Q: A lone tryptophan sits among the acidic and hydrophobic residues of this site on the DUF3299 domain-containing protein from Litorivicinus lipolyticus.

The target is: MIKSVGAIALLFSALGASASWFSSDDPIRLDDARLKQSYASWDGLIPPDAYAWVPENPSFELIDSDEFQRQLEASGASLNEGMQGKAIGIGGFMVPIDVDGQQVLTFLLVPEAGQCVHVPAPPINQTVLVDASLNPVLLRDLYQPIWVNGDIRVSRGDTDLAEYGYLLVDPRVYDLEIPDYDAALVPRHSGD

The starting minibinder, our first template, is: RAERIRALQRRQGRPGSPAFAEALAALPPETFDEVVAAVERGHTLIFVLVRGEPRVFPRRPRR

How should I read its variants?

A: Every structure and outcome here is computed rather than measured, so each is plausible but unconfirmed. Each design is compared with the template, the best so far.

Q: Binder R55 grazes target P55 and E56, while binder P58 rests on I63 and hydrogen-bonds to Q69 through its backbone. Which direction does affinity move with R55->V and P58->I?

A: Downward, by prediction, and no reliable pose emerges. Either substitution may disturb how their shared strand meets the target.

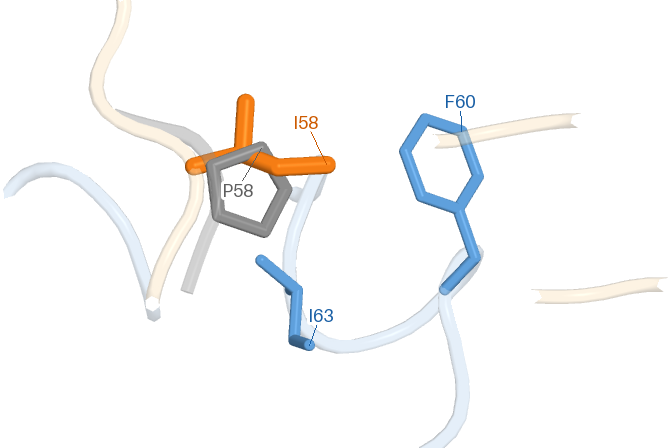
P58->I near target F60 and I63, with the old side chain gray, the new one orange and target residues blue. Each close-up shows one of several predicted models, with close polar atoms joined by dashes; the discussion ignores those that don't recur across predictions.

Q: Binder G13 brushes target A113 and Y143, and binder E22 has no steady partner. What happens to binding with G13->R and E22->R?

A: It likely goes up, making this the template. The pose shifts, R13 lies against target H118, and R22 forms a salt bridge with target D182. Positive charge plausibly suits this acidic surface, though this design cannot separate the two contributions.

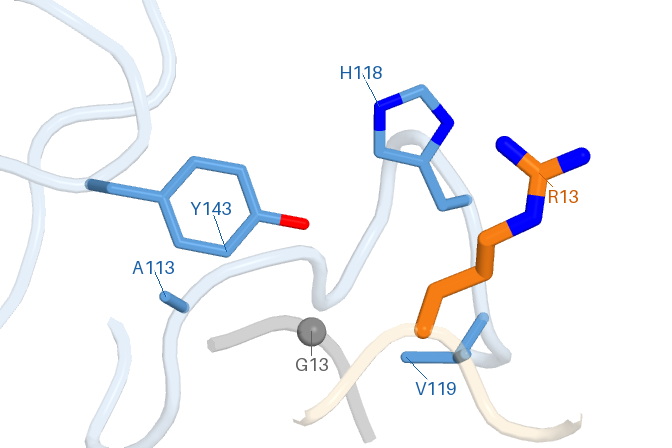
G13->R near target A113, H118 and Y143.

Q: Binder R13 touches target H118, and binder L49 meets W42, D43 and A184. With R13->Q and L49->E, would binding get stronger?

A: No, it is predicted to weaken instead, with no dependable pose. Glutamate may be repelled by target D43, and losing the arginine could also cost.

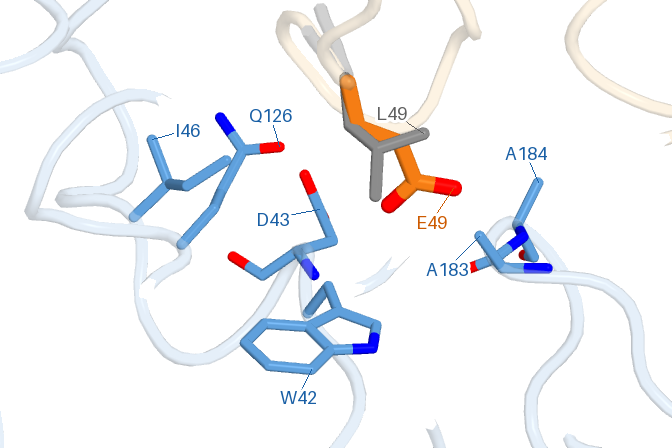
L49->E, overlaid on the earlier pose, near target W42 and D43.

Q: Binder loop residue H43 hydrogen-bonds to target D64. Would H43->Y be a step backward?

A: No, a predicted step forward, and the new template. Tyrosine keeps that hydrogen bond and also presses against target F60 and D64. Its larger ring probably adds packing while preserving a polar group.

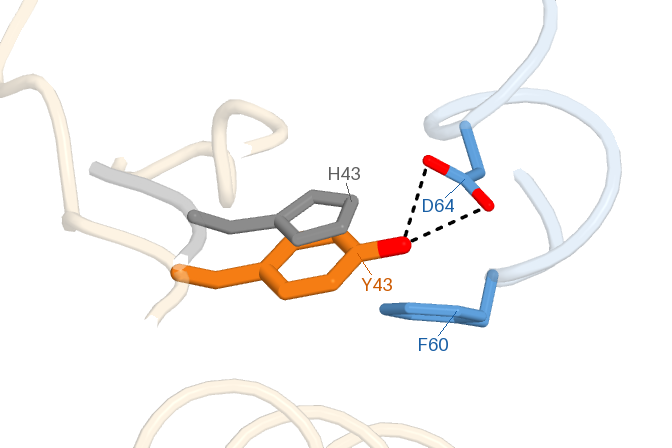
H43->Y near target F60 and D64.

Q: Binder V35 has no steady contact, and F47, on the binder's first strand, touches target E112 and A183. Can the variant with V35->I and F47->W out-bind the template?

A: Yes, in the prediction it can, and both carry forward. I35 grazes target F60, while W47 lies against target P111 and E112 and hydrogen-bonds to the latter. Binder R14 also gains a salt bridge to E112. The indole's hydrogen-bond donor may help, though neither substitution is isolated.

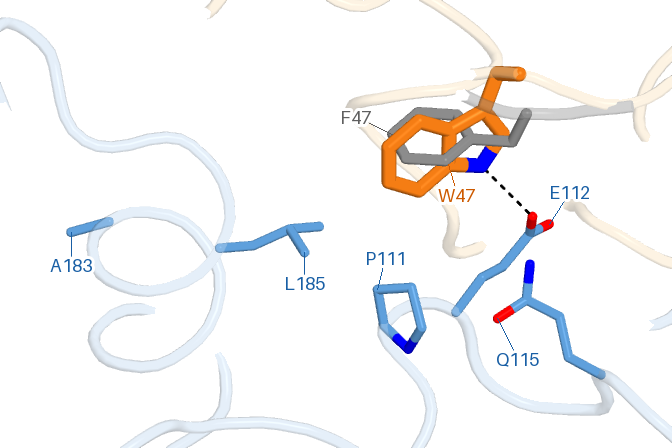
F47->W near target P111, E112 and A183.

Q: Binder E34 leans from a helix onto target F60, and binder L49 sits against W42 and D43. Which way does affinity move with E34->S and L49->F?

A: Sharply downward, as modelled. S34 still touches target F60 and hydrogen-bonds to its backbone, while F49 trades target W42 for I46. The pose shifts, and the binder loop around R14 loses contacts. Either substitution might cause this by reseating the binder.

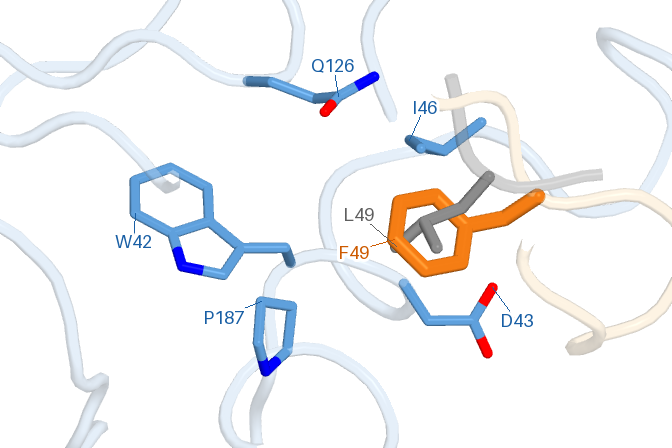
L49->F near target W42, D43 and I46.

Q: Binder T31 skims target P58, and binder R55 hydrogen-bonds to the target backbone at P55 and E56. What happens with T31->S and R55->N?

A: Binding likely drops steeply. Neither new residue holds a steady contact. Arginine's reach may matter, which also fits the earlier valine, although both replacements come paired with another.

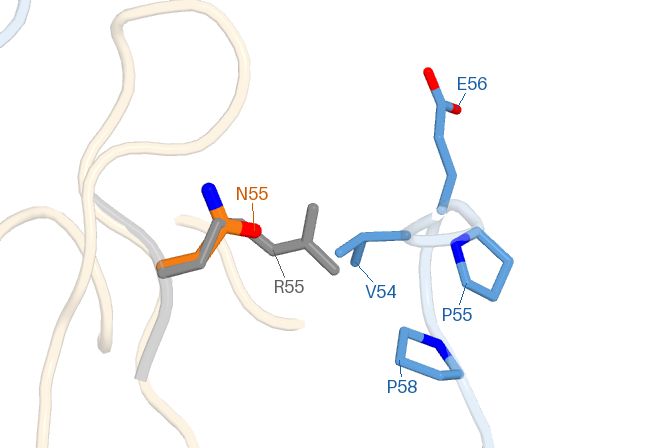
R55->N near target P55 and E56.

Q: In the binder's loops, R51 lightly touches target A52 and its surroundings, and R59 forms a salt bridge with target E73. Would R51->M with R59->Y strengthen binding?

A: Yes, it is expected to, and this becomes the template. M51 settles on target A52, and Y59 on target P120. Together, the nonpolar contacts seem to outweigh the lost salt bridge.

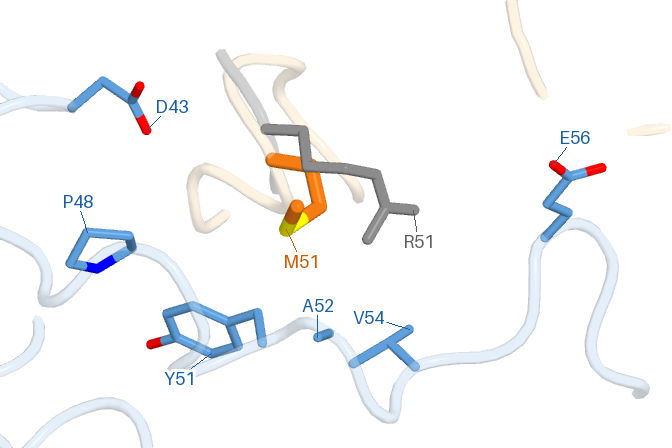
R51->M near target Y51, A52 and V54.

Q: Binder R1 has no steady partner, while binder W47 touches target P111, E112 and A184, hydrogen-bonding to E112. Would R1->M with W47->H be a step backward?

A: Yes, predicted binding worsens greatly, and the pose moves. M1 finds no partner either, and H47 keeps the hydrogen bond but loses the packing. That points to the large ring's importance without proving it.

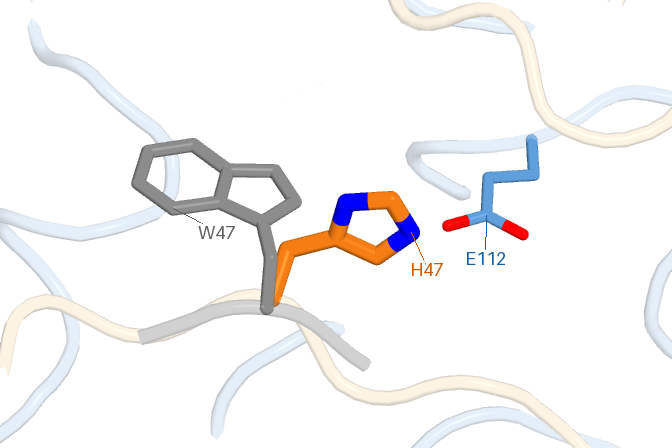
W47->H near target E112, with the old binder overlaid on the new pose.

Q: Binder R13 rests on target H118, and binder F20, in a helix, just reaches E112. Can R13->H with F20->R out-bind the template?

A: No, it is predicted to fall far short, and its placement is uncertain. Histidine, like glutamine, may lack arginine's reach, or losing F20 may unsettle the binder's fold.

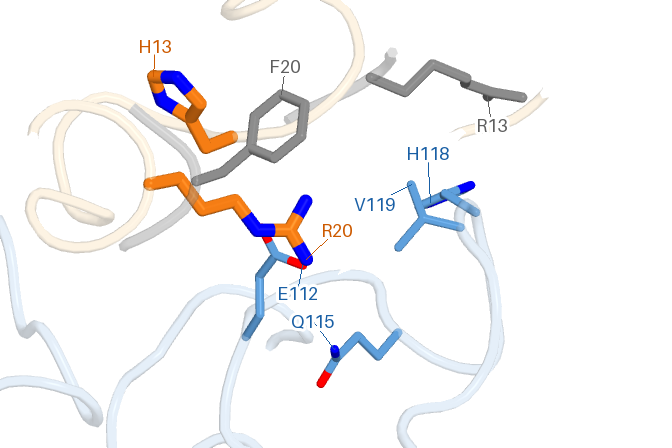
F20->R and R13->H, overlaid on the earlier pose, near target E112 and H118.

Q: P54, on the binder's second strand, sits against target A184. Where does affinity go with P54->I?

A: Far downward, by prediction. Isoleucine only brushes target V186, and binder S17 stops packing against target E112. Proline's compact, rigid ring probably holds a shape that fits here.

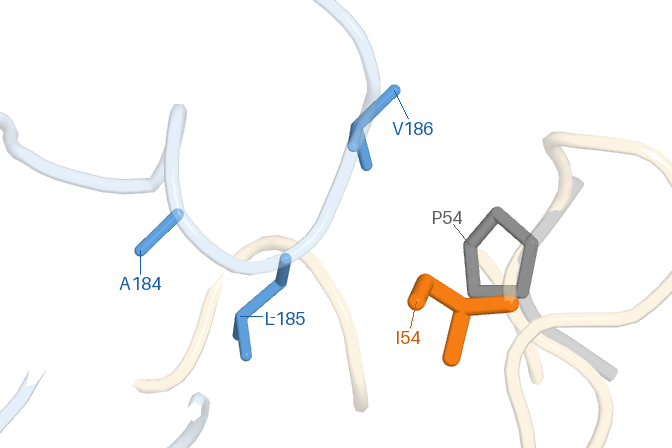
P54->I near target A184 and V186.

Q: Binder R22 pairs with target D182 and touches L185. What happens to binding with the reversion R22->E?

A: It likely stays put, and the template keeps R22. Glutamate makes no steady contact, so the salt bridge looks dispensable. This hints that G13->R supplies the earlier gain.

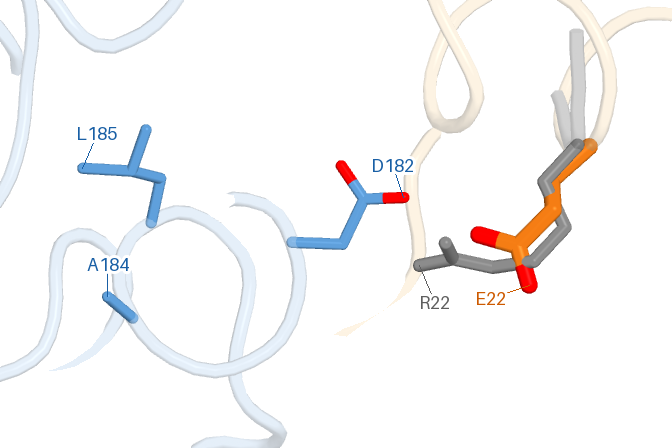
R22->E near target D182 and L185.

Q: Binder R14 lies against target V119 and forms a salt bridge with E112. If the binder carried R14->E, would binding get stronger?

A: No, it is expected to weaken severely, with no trustworthy pose. Reversing the charge probably turns attraction to target E112 into repulsion.

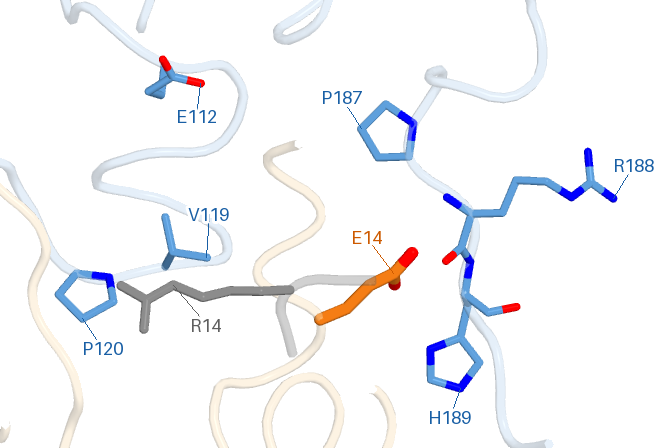
R14->E near target E112 and V119.

Q: Binder S17 hydrogen-bonds to target E112, which binder F20 grazes. Would S17->D with F20->Y be a step backward?

A: Yes, computed binding is much worse, and the pose is unresolved. Another acid beside target E112 may be unwelcome, but both designs that replace F20 fare badly, so the cause stays open.

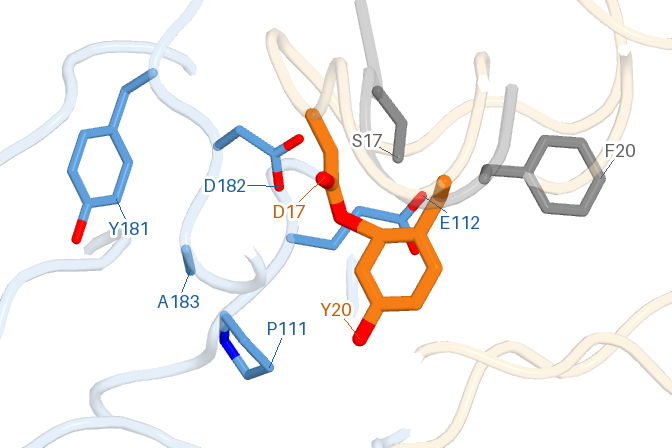
S17->D and F20->Y, overlaid on the earlier pose, near target P111 and E112.

Q: Binder P18, in a helix, touches target D180 and D182. Can P18->A out-bind the template?

A: No, it is a predicted tie, so P18 stays. Alanine still meets target D182, suggesting that the D180 contact adds little.

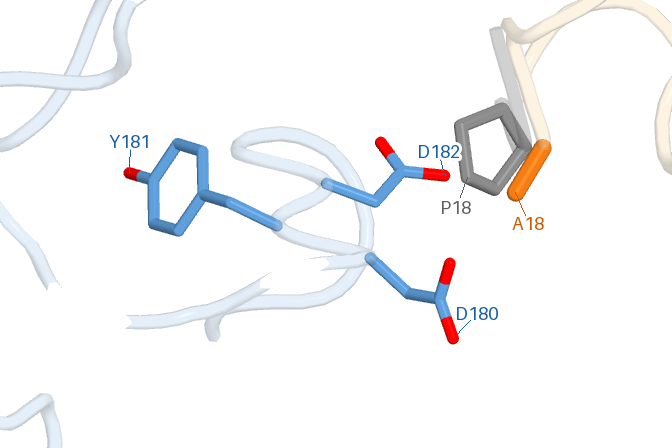
P18->A near target D180 and D182.

Q: Binder E34 touches target F60, and binder F57 nestles among target V54, I63, F68 and L72. Which direction does affinity move with E34->M and F57->V?

A: Steeply downward, as modelled, with a shifted pose. M34 meets target P58, F60 and I63, but V57 retains only F68 and L72. Valine probably underfills this hydrophobic patch, though replacing E34 accompanies a large loss with serine too.

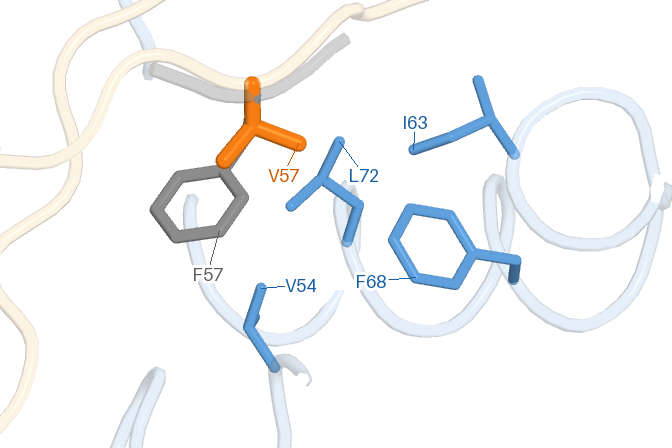
F57->V near target V54, I63, F68 and L72, with the old binder overlaid on the new pose.

Q: Binder P28 touches target N57. Binder R62 forms salt bridges with target E73 and E163, close to the positive R156. What happens with P28->L and R62->A?

A: Binding likely holds level, and the template is unchanged. L28 still touches N57, while A62 hardly reaches E73. Relief from repulsion may offset the lost salt bridges.

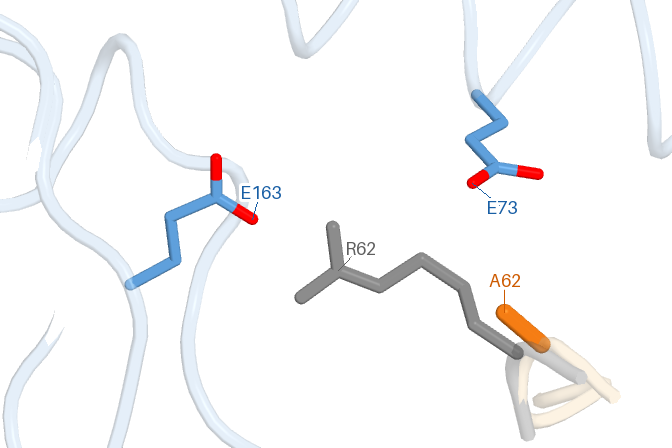
R62->A near target E73 and E163.

Q: Binder M51 rests on target A52, and binder V56 skims I63. Would M51->V with V56->M strengthen binding?

A: No, it is predicted to weaken greatly. Without a reliable pose, the contacts cannot say why or which substitution is responsible.

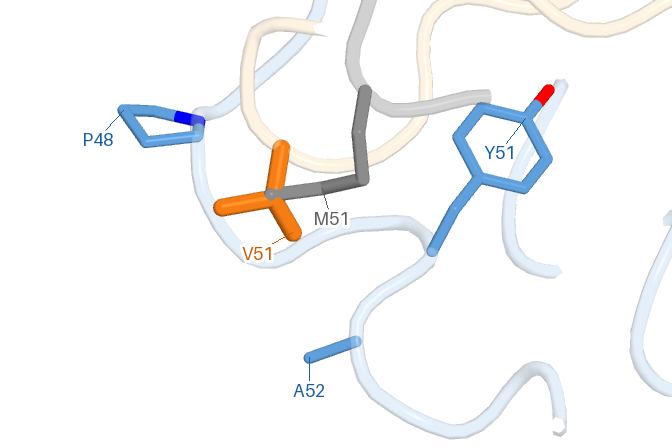
M51->V near target P48, Y51 and A52.

Q: Which design comes out best overall?

A: The template carrying G13->R, E22->R, V35->I, H43->Y, F47->W, R51->M and R59->Y. It is predicted to be far better than the start, with a confidently modelled interface.

Its sequence is: RAERIRALQRRQRRPGSPAFARALAALPPETFDEIVAAVERGYTLIWVLVMGEPRVFPYRPRR

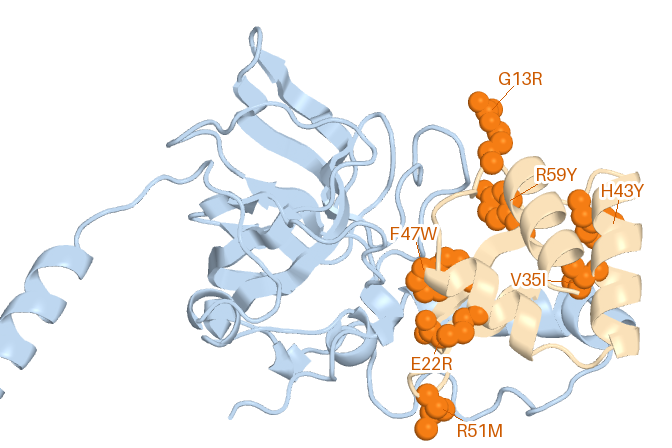
The final complex, with the target pale blue, the binder pale orange and side chains that differ from the start as orange spheres.

Q: What does this target want from a binder?

A: The predictions favor positive charge and hydrogen-bond donors around target E112, supplied by binder R14, S17 and the broad ring of W47, with R13 against target H118. They favor tyrosine at binder position 43, spanning target F60 and D64, and proline at 54 against target A184. They also lean toward a large hydrophobic ring at binder position 57, leucine at 49 beside the target's W42, M51 together with Y59, and a long donor at 55. Single substitutions support R14, Y43 and P54, while the rest is inferred from pairs.

The predictions disfavor acids facing target E112 or D43 and smaller side chains at binder positions 47 and 57, and they suggest caution in replacing binder F20 or E34. Binder positions 18, 22, 28 and 62 appear more forgiving, even where a salt bridge is lost.